# A Minibinder on the Surface of TnpV

The surface we are looking at belongs to the TnpV protein of Enterococcus. It is mostly helical, with a stretch of loop at one edge, and it mixes exposed aromatic and methionine side chains with charges of both signs. A helical minibinder of 74 residues covers it.

Here is the target: MNMSLKYYENETGQLIPEVEYPNYPLGRFGKIAVAKLQEENPVEYQIKLVEGDLMKWGHEINKKVWNRVSELTEALEEANPLTPAQQANFEEASKIRMQFREQAIELAMSEIL

And here is the starting binder: MSEVEKVAEKIMKFAKAMGIEEVDNPEEALRALAKRYGFDSIDDADFLLDYLKKKDPEEAEIIIAIAEIIKKSQ

Computed backbone of the complex, before any changes:
């Protein structure tokens, strides 16, 4: 342990150590990654859990997948530009972009997960 | 029409465009949209927002509303 502890005083005058827990939300793909790790490599899962790195690792996987999704979606949009009529119709443009995003998600998951 | 009613109508119309037709109110529509986008947490929505702000500010506004619903559910 390389960090000094901070303390606060409770209602009865006792000093209680203030423990900071990093908040690393897993997200969609982090949850999948953690579940896969636990199923397929339970020893590594346990090591990450005991060392307190599991949530950070899952969070970084989620970030990596979403960043890849953005790259692939942009590539799909550049290769298949919206027509002027589609650009003028918010709902149609959003629908087409969602279709590209769904394809990008499948590809990104295959590459990273 | 009030600002709240305008936002609600936009959400319901957008959900219908995305194939979500079995919802009775904006909150149900946003929850179904969250599933459609595959968001599990606010972080999921935040990654998409950075992309959409440049491409489609109107869709980005929908994603912000979805993130608020996710936040209320946690």
């Amino acid at each position: 342990m390389n960090m000094s502890l901070k303390y606060y005083e409770n209602e009865t005058g006792q000093l209680i150590p203030e423990v900071e827990y990093p908040n690393y939300p897993l997200g969609r793909f982090g949850k999948i990654a953690v579940a896969k790790l636990q199923e397929e490599n339970p020893v590594e899962y346990q090591i990450k859990l005991v060392e307190g790195d599991l949530m950070k690792w899952g969070h970084e996987i989620n970030k990596k997948v979403w960043n890849r999704v953005s790259e692939l979606t942009e590539a799909l949009e550049e290769a298949n530009p919206l027509t002027p009529a589609q650009q003028a119709n918010f709902e149609e443009a959003s629908k087409i972009r969602m279709q590209f995003r769904e394809q990008a998600i499948e590809l990104a998951m295959s590459e990273i997960l | 029409m009030s600002e709240v009613e305008k936002v609600a109508e936009k959400i319901m119309k957008f959900a219908k465009a995305m194939g979500i037709e079995e919802v009775d109110n904006p909150e149900e529509a946003l929850r179904a949209l969250a599933k459609r986008y595959g968001f599990d947490s606010i972080d999921d929505a935040d990654f998409l927002l950075d992309y959409l702000k440049k491409k489609d500010p109107e869709e980005a506004e929908i994603i912000i509303a979805i993130a608020e619903i996710i936040k209320k559910s946690q």

Every structure and every change in binding we discuss comes from a computer prediction, and none has been measured. Each mutant is made from the best design so far, the incumbent, and replaces it only by doing better.

## The loop after helix 3

We begin with Asp24Glu+Asp56Ala, both in binder loops. Asp24 has no stable contact with the target, while Asp56 rests against target Phe90, hydrogen-bonds to Ser94 and forms a salt bridge with Arg97. If we introduce this pair, what we see is tighter predicted binding, so both edits go forward.

Glu24 still makes no lasting contact, Ala56 only grazes target Arg97, and binder Tyr37 now meets target Arg101. Apparently the aspartate's polar contacts are dispensable, but we cannot say which edit brings the gain.

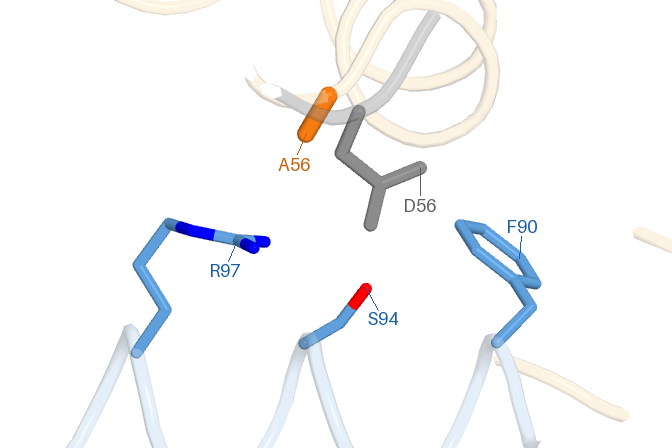
Asp56Ala beside target Phe90, Ser94 and Arg97, with the old side chain in gray, the new one in orange and target residues in blue. Here and below, any dashes link polar atoms that lie close in one sampled model; the discussion ignores those that don't recur across predictions.

## Helix 2 and its loop

Next comes Arg36Gly+Phe39Val. Arg36, on helix 2, lies against target Met98 and pairs with Glu102, and Phe39, in the following loop, brushes target Trp66. In silico, this mutant's affinity declines relative to the incumbent.

Gly36 hardly reaches its former partners, Val39 has no stable contact, and binder Tyr51 and Lys55 lose their polar links to target Glu74. Either shortened side chain could be responsible.

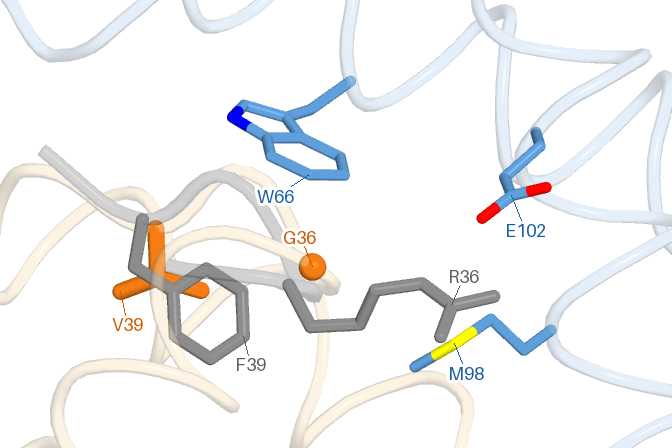
Arg36Gly+Phe39Val with target Trp66, Met98 and Glu102.

## Helix 3

Now take Ile42Ala, at a helix 3 position with no regular contact on the target. Here's the takeaway: predicted binding improves greatly, and Ala42 joins the incumbent.

The alanine doesn't engage the target either, though binder Tyr51 gains packing against target Glu74. Perhaps a smaller residue that favors helices lets this one settle differently, but the contacts don't explain so large a gain.

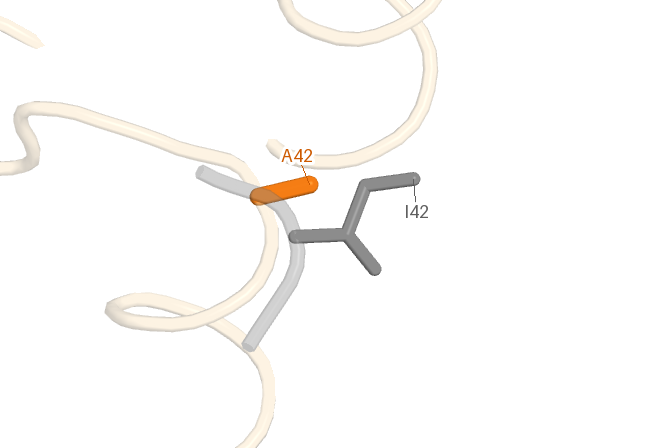
Ile42Ala, with no target residue close enough to draw.

Further along, Leu48Arg replaces a leucine that leans on target Arg101. When we evaluate it, the edit hurts modelled binding badly.

Arg48 reaches target Thr73 and forms a salt bridge with Glu77, but it also puts a positive charge beside target Arg101. Binder Asp44 loses its packing against target Gly27 and Arg28, and binder Tyr51 leaves target Ser70. Repulsion and disturbed packing probably outweigh the new bridge.

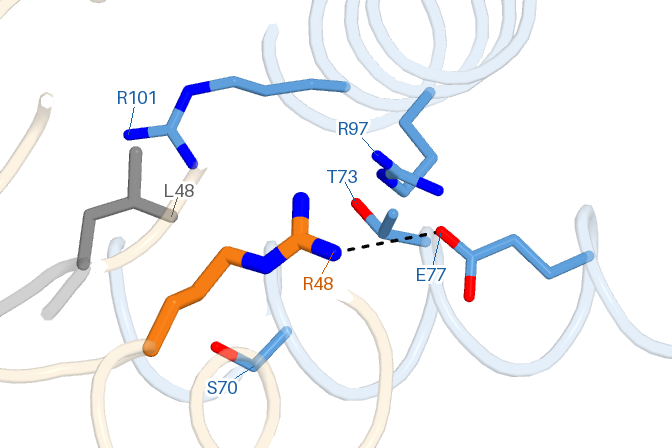
Leu48Arg among target Ser70, Thr73, Glu77, Arg97 and Arg101.

## Helices 1 and 4 and the loop after helix 3

Consider Ala17Ser+Ile63Val. Ala17, on helix 1, touches target Glu91, and Ile63, on helix 4, has no steady partner across the interface. If we make these edits, we see tighter computed binding, and we keep both.

Ser17 touches the same glutamate and Val63 stays out of contact, so the contacts reveal neither the reason nor which edit matters.

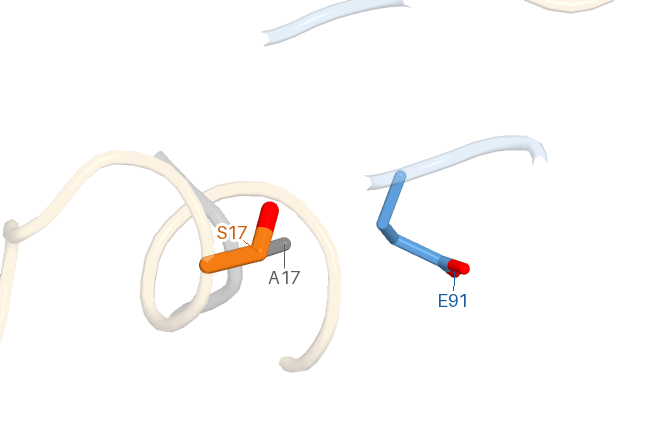
Ala17Ser next to target Glu91.

Ala56Asp restores the original loop residue, where alanine just skims target Arg97. In silico, affinity is on par with the incumbent, which keeps Ala56.

The aspartate recovers its salt bridge to target Arg97 and its packing against Phe90. An exposed salt bridge may only repay the cost of stripping water from its charges. This result also cautions us against crediting the earlier gain to Ala56 alone.

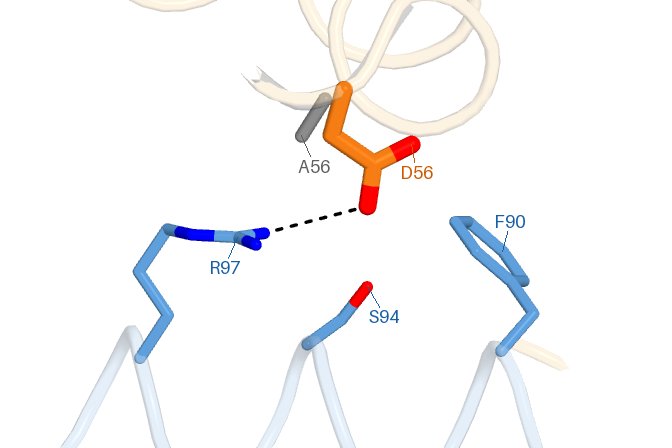
Ala56Asp with target Phe90, Ser94 and Arg97.

## Around the target's Trp66 and Met98

In Arg36Met+Phe39Tyr, we replace the arginine paired with target Glu102 and the phenylalanine that now rests on target Trp66. The takeaway here is that predicted binding deteriorates sharply.

The mutant cannot be placed reliably on the target, so we have no new contacts to read. Methionine removes a charge and tyrosine adds a hydroxyl to a packed ring, and either might do harm.

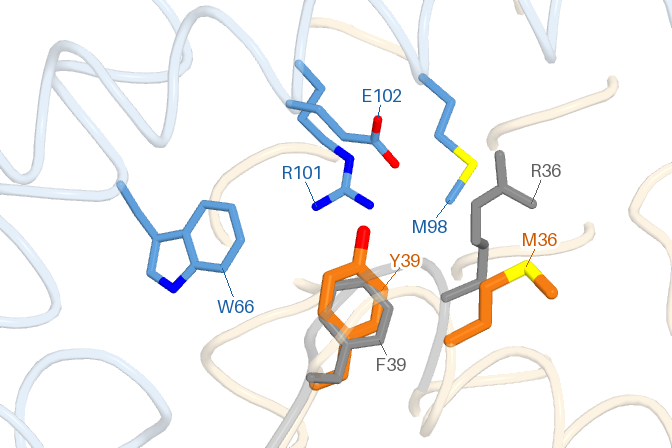
Arg36Met+Phe39Tyr with target Trp66, Met98, Arg101 and Glu102.

Phe47His changes a helix 3 ring that lies across target His59, Lys63 and Trp66. On evaluation, it neither helps nor hurts predicted binding, and Phe47 stays.

Histidine keeps the contacts with target Lys63 and Trp66 but gives up His59. That suggests a smaller, more polar ring can supply the packing that matters here.

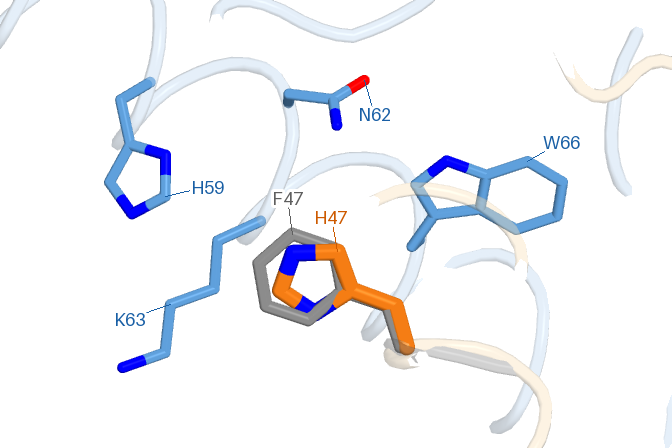
Phe47His facing target His59, Asn62, Lys63 and Trp66.

Arg36Phe alters only the binder's salt bridge partner for target Glu102. If we introduce it, what we see is looser predicted binding.

The ring makes only glancing contact with target Met98. Binder Ser17 gains a backbone hydrogen bond to target Lys95, and binder Asp40 meets target Gly27, without making up the difference. Because this edit stands alone, it is our clearest sign that the arginine's charge pairing is useful.

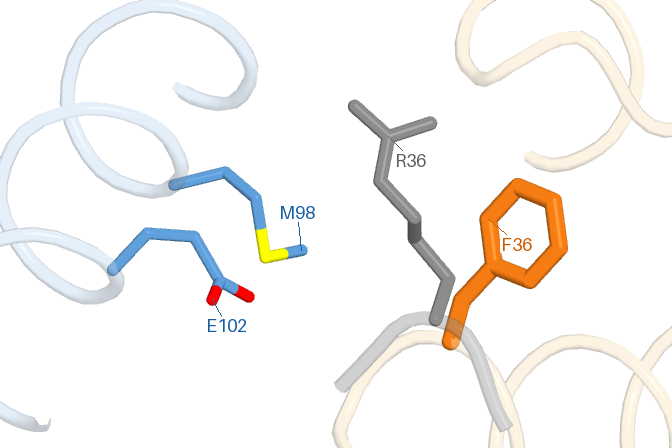
Arg36Phe near target Met98 and Glu102.

Now we have Met18Asn+Phe47Asp. Met18, on helix 1, nestles against target Lys95 and Met98, while Phe47 covers target His59, Lys63 and Trp66. In silico, affinity falls far below the incumbent's.

No trustworthy bound arrangement emerges. Both edits trade a large nonpolar side chain for a short polar one, so lost packing is a likely cause, though we cannot divide the blame.

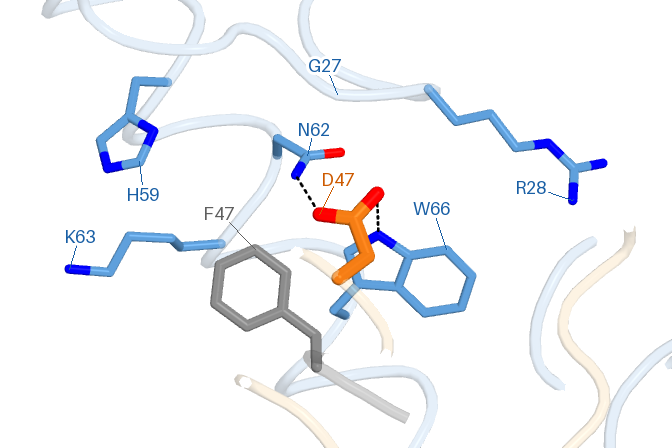
Phe47Asp with target Gly27, Arg28, His59, Asn62, Lys63 and Trp66.

Tyr37Asp puts an acid on helix 2, where tyrosine sits against target Met98 and Arg101. Here's the takeaway: modelled binding deteriorates severely.

Asp37 loses that packing and makes a backbone hydrogen bond to target Arg28, while binder Gly38 loses its own. Binder Asp43 also parts from target Pro25, and binder Phe47 from target His59. An acid near arginine may sound attractive, but it probably cannot replace the ring's broad surface.

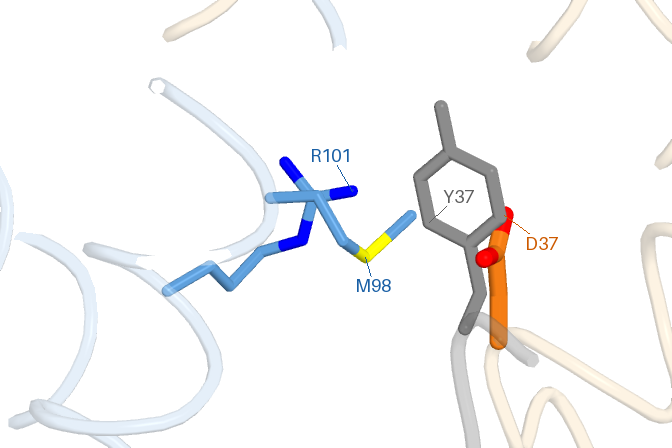
Tyr37Asp beside target Met98 and Arg101.

Phe39Gln changes just the loop residue that leans on target Trp66. We evaluate it and find that it greatly hurts predicted binding.

The binder's placement becomes uncertain. A nonpolar side chain seems to be preferred next to the tryptophan, which fits the paired edits too: the mutant carrying valine suffers less than the one carrying tyrosine, although their different residues at position 36 cloud that comparison.

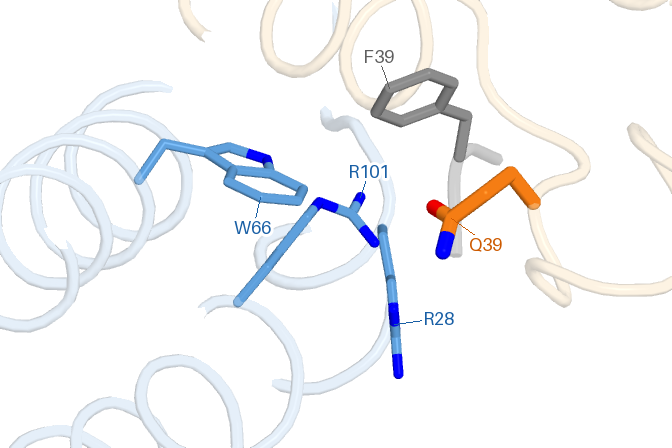
Phe39Gln with target Arg28, Trp66 and Arg101.

With Tyr37Trp, we enlarge the ring that contacts target Met98 and Arg101. If we introduce it, we see much looser computed binding.

Tryptophan keeps target Met98 but loses Arg101. As with aspartate, the backbone hydrogen bond to target Arg28 moves from binder residue 38 to 37, and binder Asp43 leaves target Pro25. Being aromatic is apparently not enough, and tyrosine's particular size and shape may keep the adjoining loop in place.

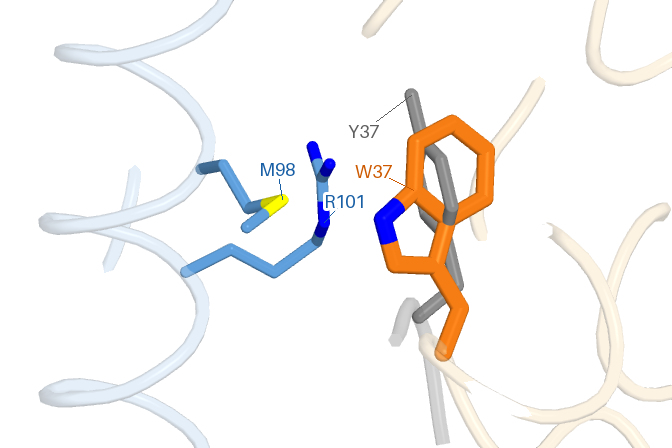
Tyr37Trp beside target Met98 and Arg101.

## Helices 1 and 3

Phe14Lys replaces a helix 1 ring that lies against target Phe90 and Ser94. In silico, this mutant's affinity drops steeply from the incumbent's.

There is no dependable complex to inspect. A flexible, charged lysine is presumably a poor substitute for one aromatic ring packed against another.

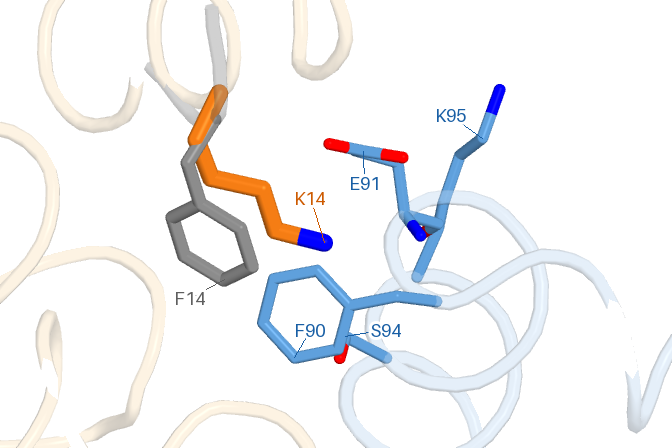
Phe14Lys, laid onto the earlier design's pose, with target Phe90, Glu91, Ser94 and Lys95.

Met18Asn+Phe47Glu again replaces the methionine beside target Lys95 and Met98, now with a longer acid in place of the ring on target His59, Lys63 and Trp66. The takeaway is that predicted binding deteriorates drastically.

Again the binder finds no convincing position. Glutamate's extra reach offers no rescue, but both acidic mutants carry Met18Asn, so neither tells us what an acid at position 47 does alone.

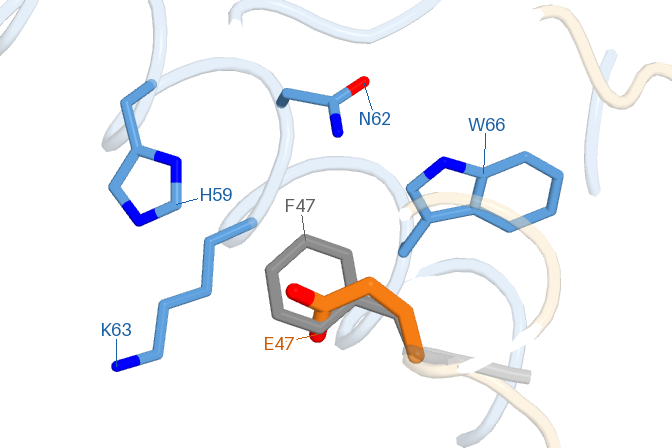
Phe47Glu facing target His59, Asn62, Lys63 and Trp66.

## Around the target's Phe90 and Arg28

Glu58Asp shortens a helix 4 side chain that touches target Phe90. When evaluated, it leaves expected binding about where it is, so Glu58 remains.

Asp58 still touches that ring, and binder Lys10 now does too. Side chain length seems to matter little here, at least between these acids.

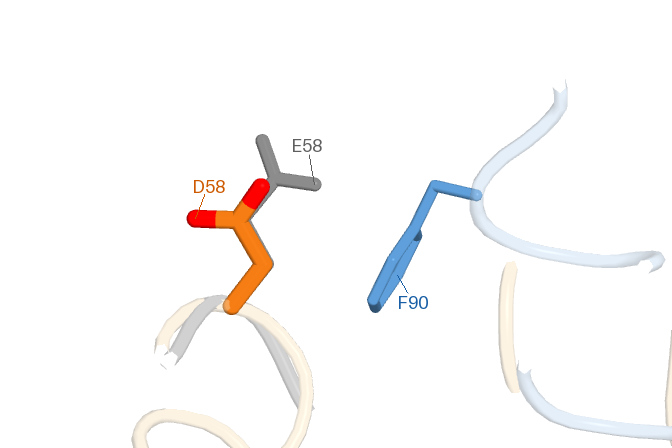
Glu58Asp next to target Phe90.

Take Lys13Met+Gly38Lys. Lys13, on helix 1, packs against target Glu91 and forms a salt bridge with it, while the backbone of loop residue Gly38 hydrogen-bonds to target Arg28. If we introduce both edits, we see far looser predicted binding.

Met13 scarcely reaches target Glu91, Lys38 lies against target Arg28 without the hydrogen bond, and binder Phe47 loses target His59. The cause could be the missing salt bridge, a lysine beside an arginine, or a loop that needs glycine's flexibility.

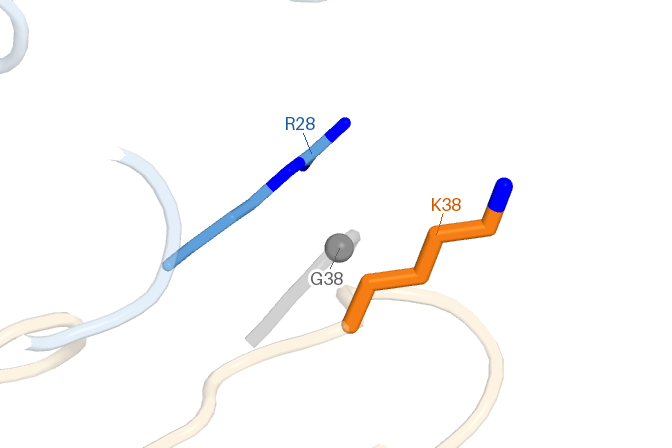
Gly38Lys beside target Arg28.

Glu59Met changes a helix 4 residue that rests on target Phe90 and forms salt bridges with Arg97 and Arg101. In silico, affinity declines sharply relative to the incumbent.

The prediction settles on no reliable placement. Methionine has similar reach but no charge, which suggests that the target's arginines need an acid here.

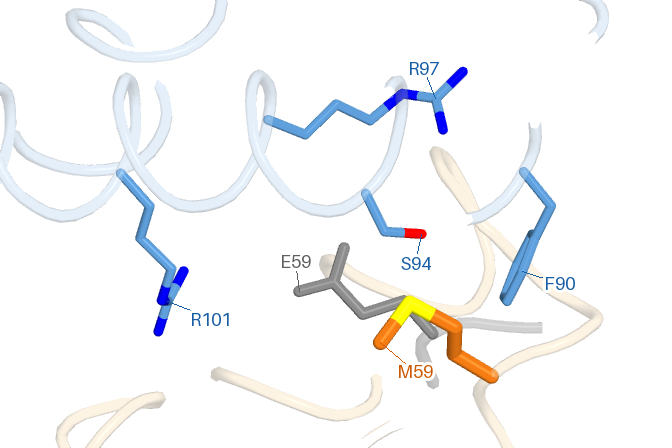
Glu59Met among target Phe90, Ser94, Arg97 and Arg101.

## The whole interface

The best design overall carries Asp24Glu+Asp56Ala, Ile42Ala and Ala17Ser+Ile63Val. It is predicted to bind far better than the starting binder, and its interface is modelled with confidence.

Here is its sequence: MSEVEKVAEKIMKFAKSMGIEEVENPEEALRALAKRYGFDSADDADFLLDYLKKKAPEEAEIVIAIAEIIKKSQ

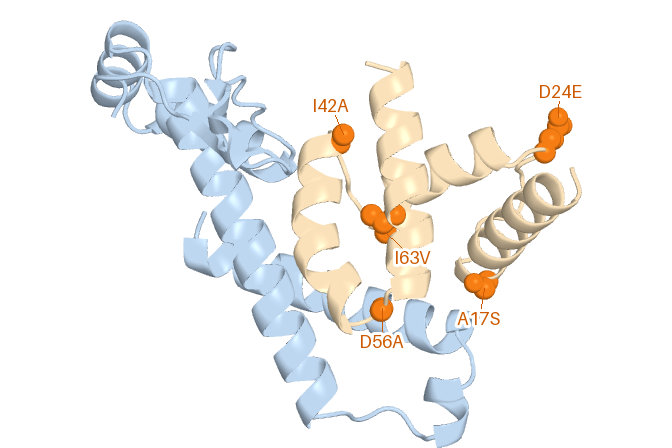
The final complex, with the target in pale blue, the binder in pale orange and side chains that differ from the start as orange spheres.

So what does this target want? The predictions favor well-fitted rings on the binder: Phe14 against target Phe90, Tyr37 against target Met98 and Arg101, and Phe39 against target Trp66. Binder position 47 accepts phenylalanine or histidine, and Leu48 provides uncharged packing beside target Arg101. They also favor particular charges, with binder Glu59 facing target Arg97 and Arg101, and binder Arg36 facing target Glu102.

The binder's Lys13, Met18 and Gly38 look worth keeping, though that evidence comes only from paired edits. Its Asp40, Asp44, Tyr51 and Lys55 make polar contacts in the model but remain untested. There is room to vary binder positions 56 and 58, and residues outside the contact surface deserve attention, as Ala42 shows.

The predictions argue against making binder positions 14 or 39 polar, replacing Tyr37 with a short acid or a bulkier ring, removing the charges at 36 or 59, and placing a positive charge at 48. They favor preserving the existing packing and matched charges over adding a salt bridge at their expense.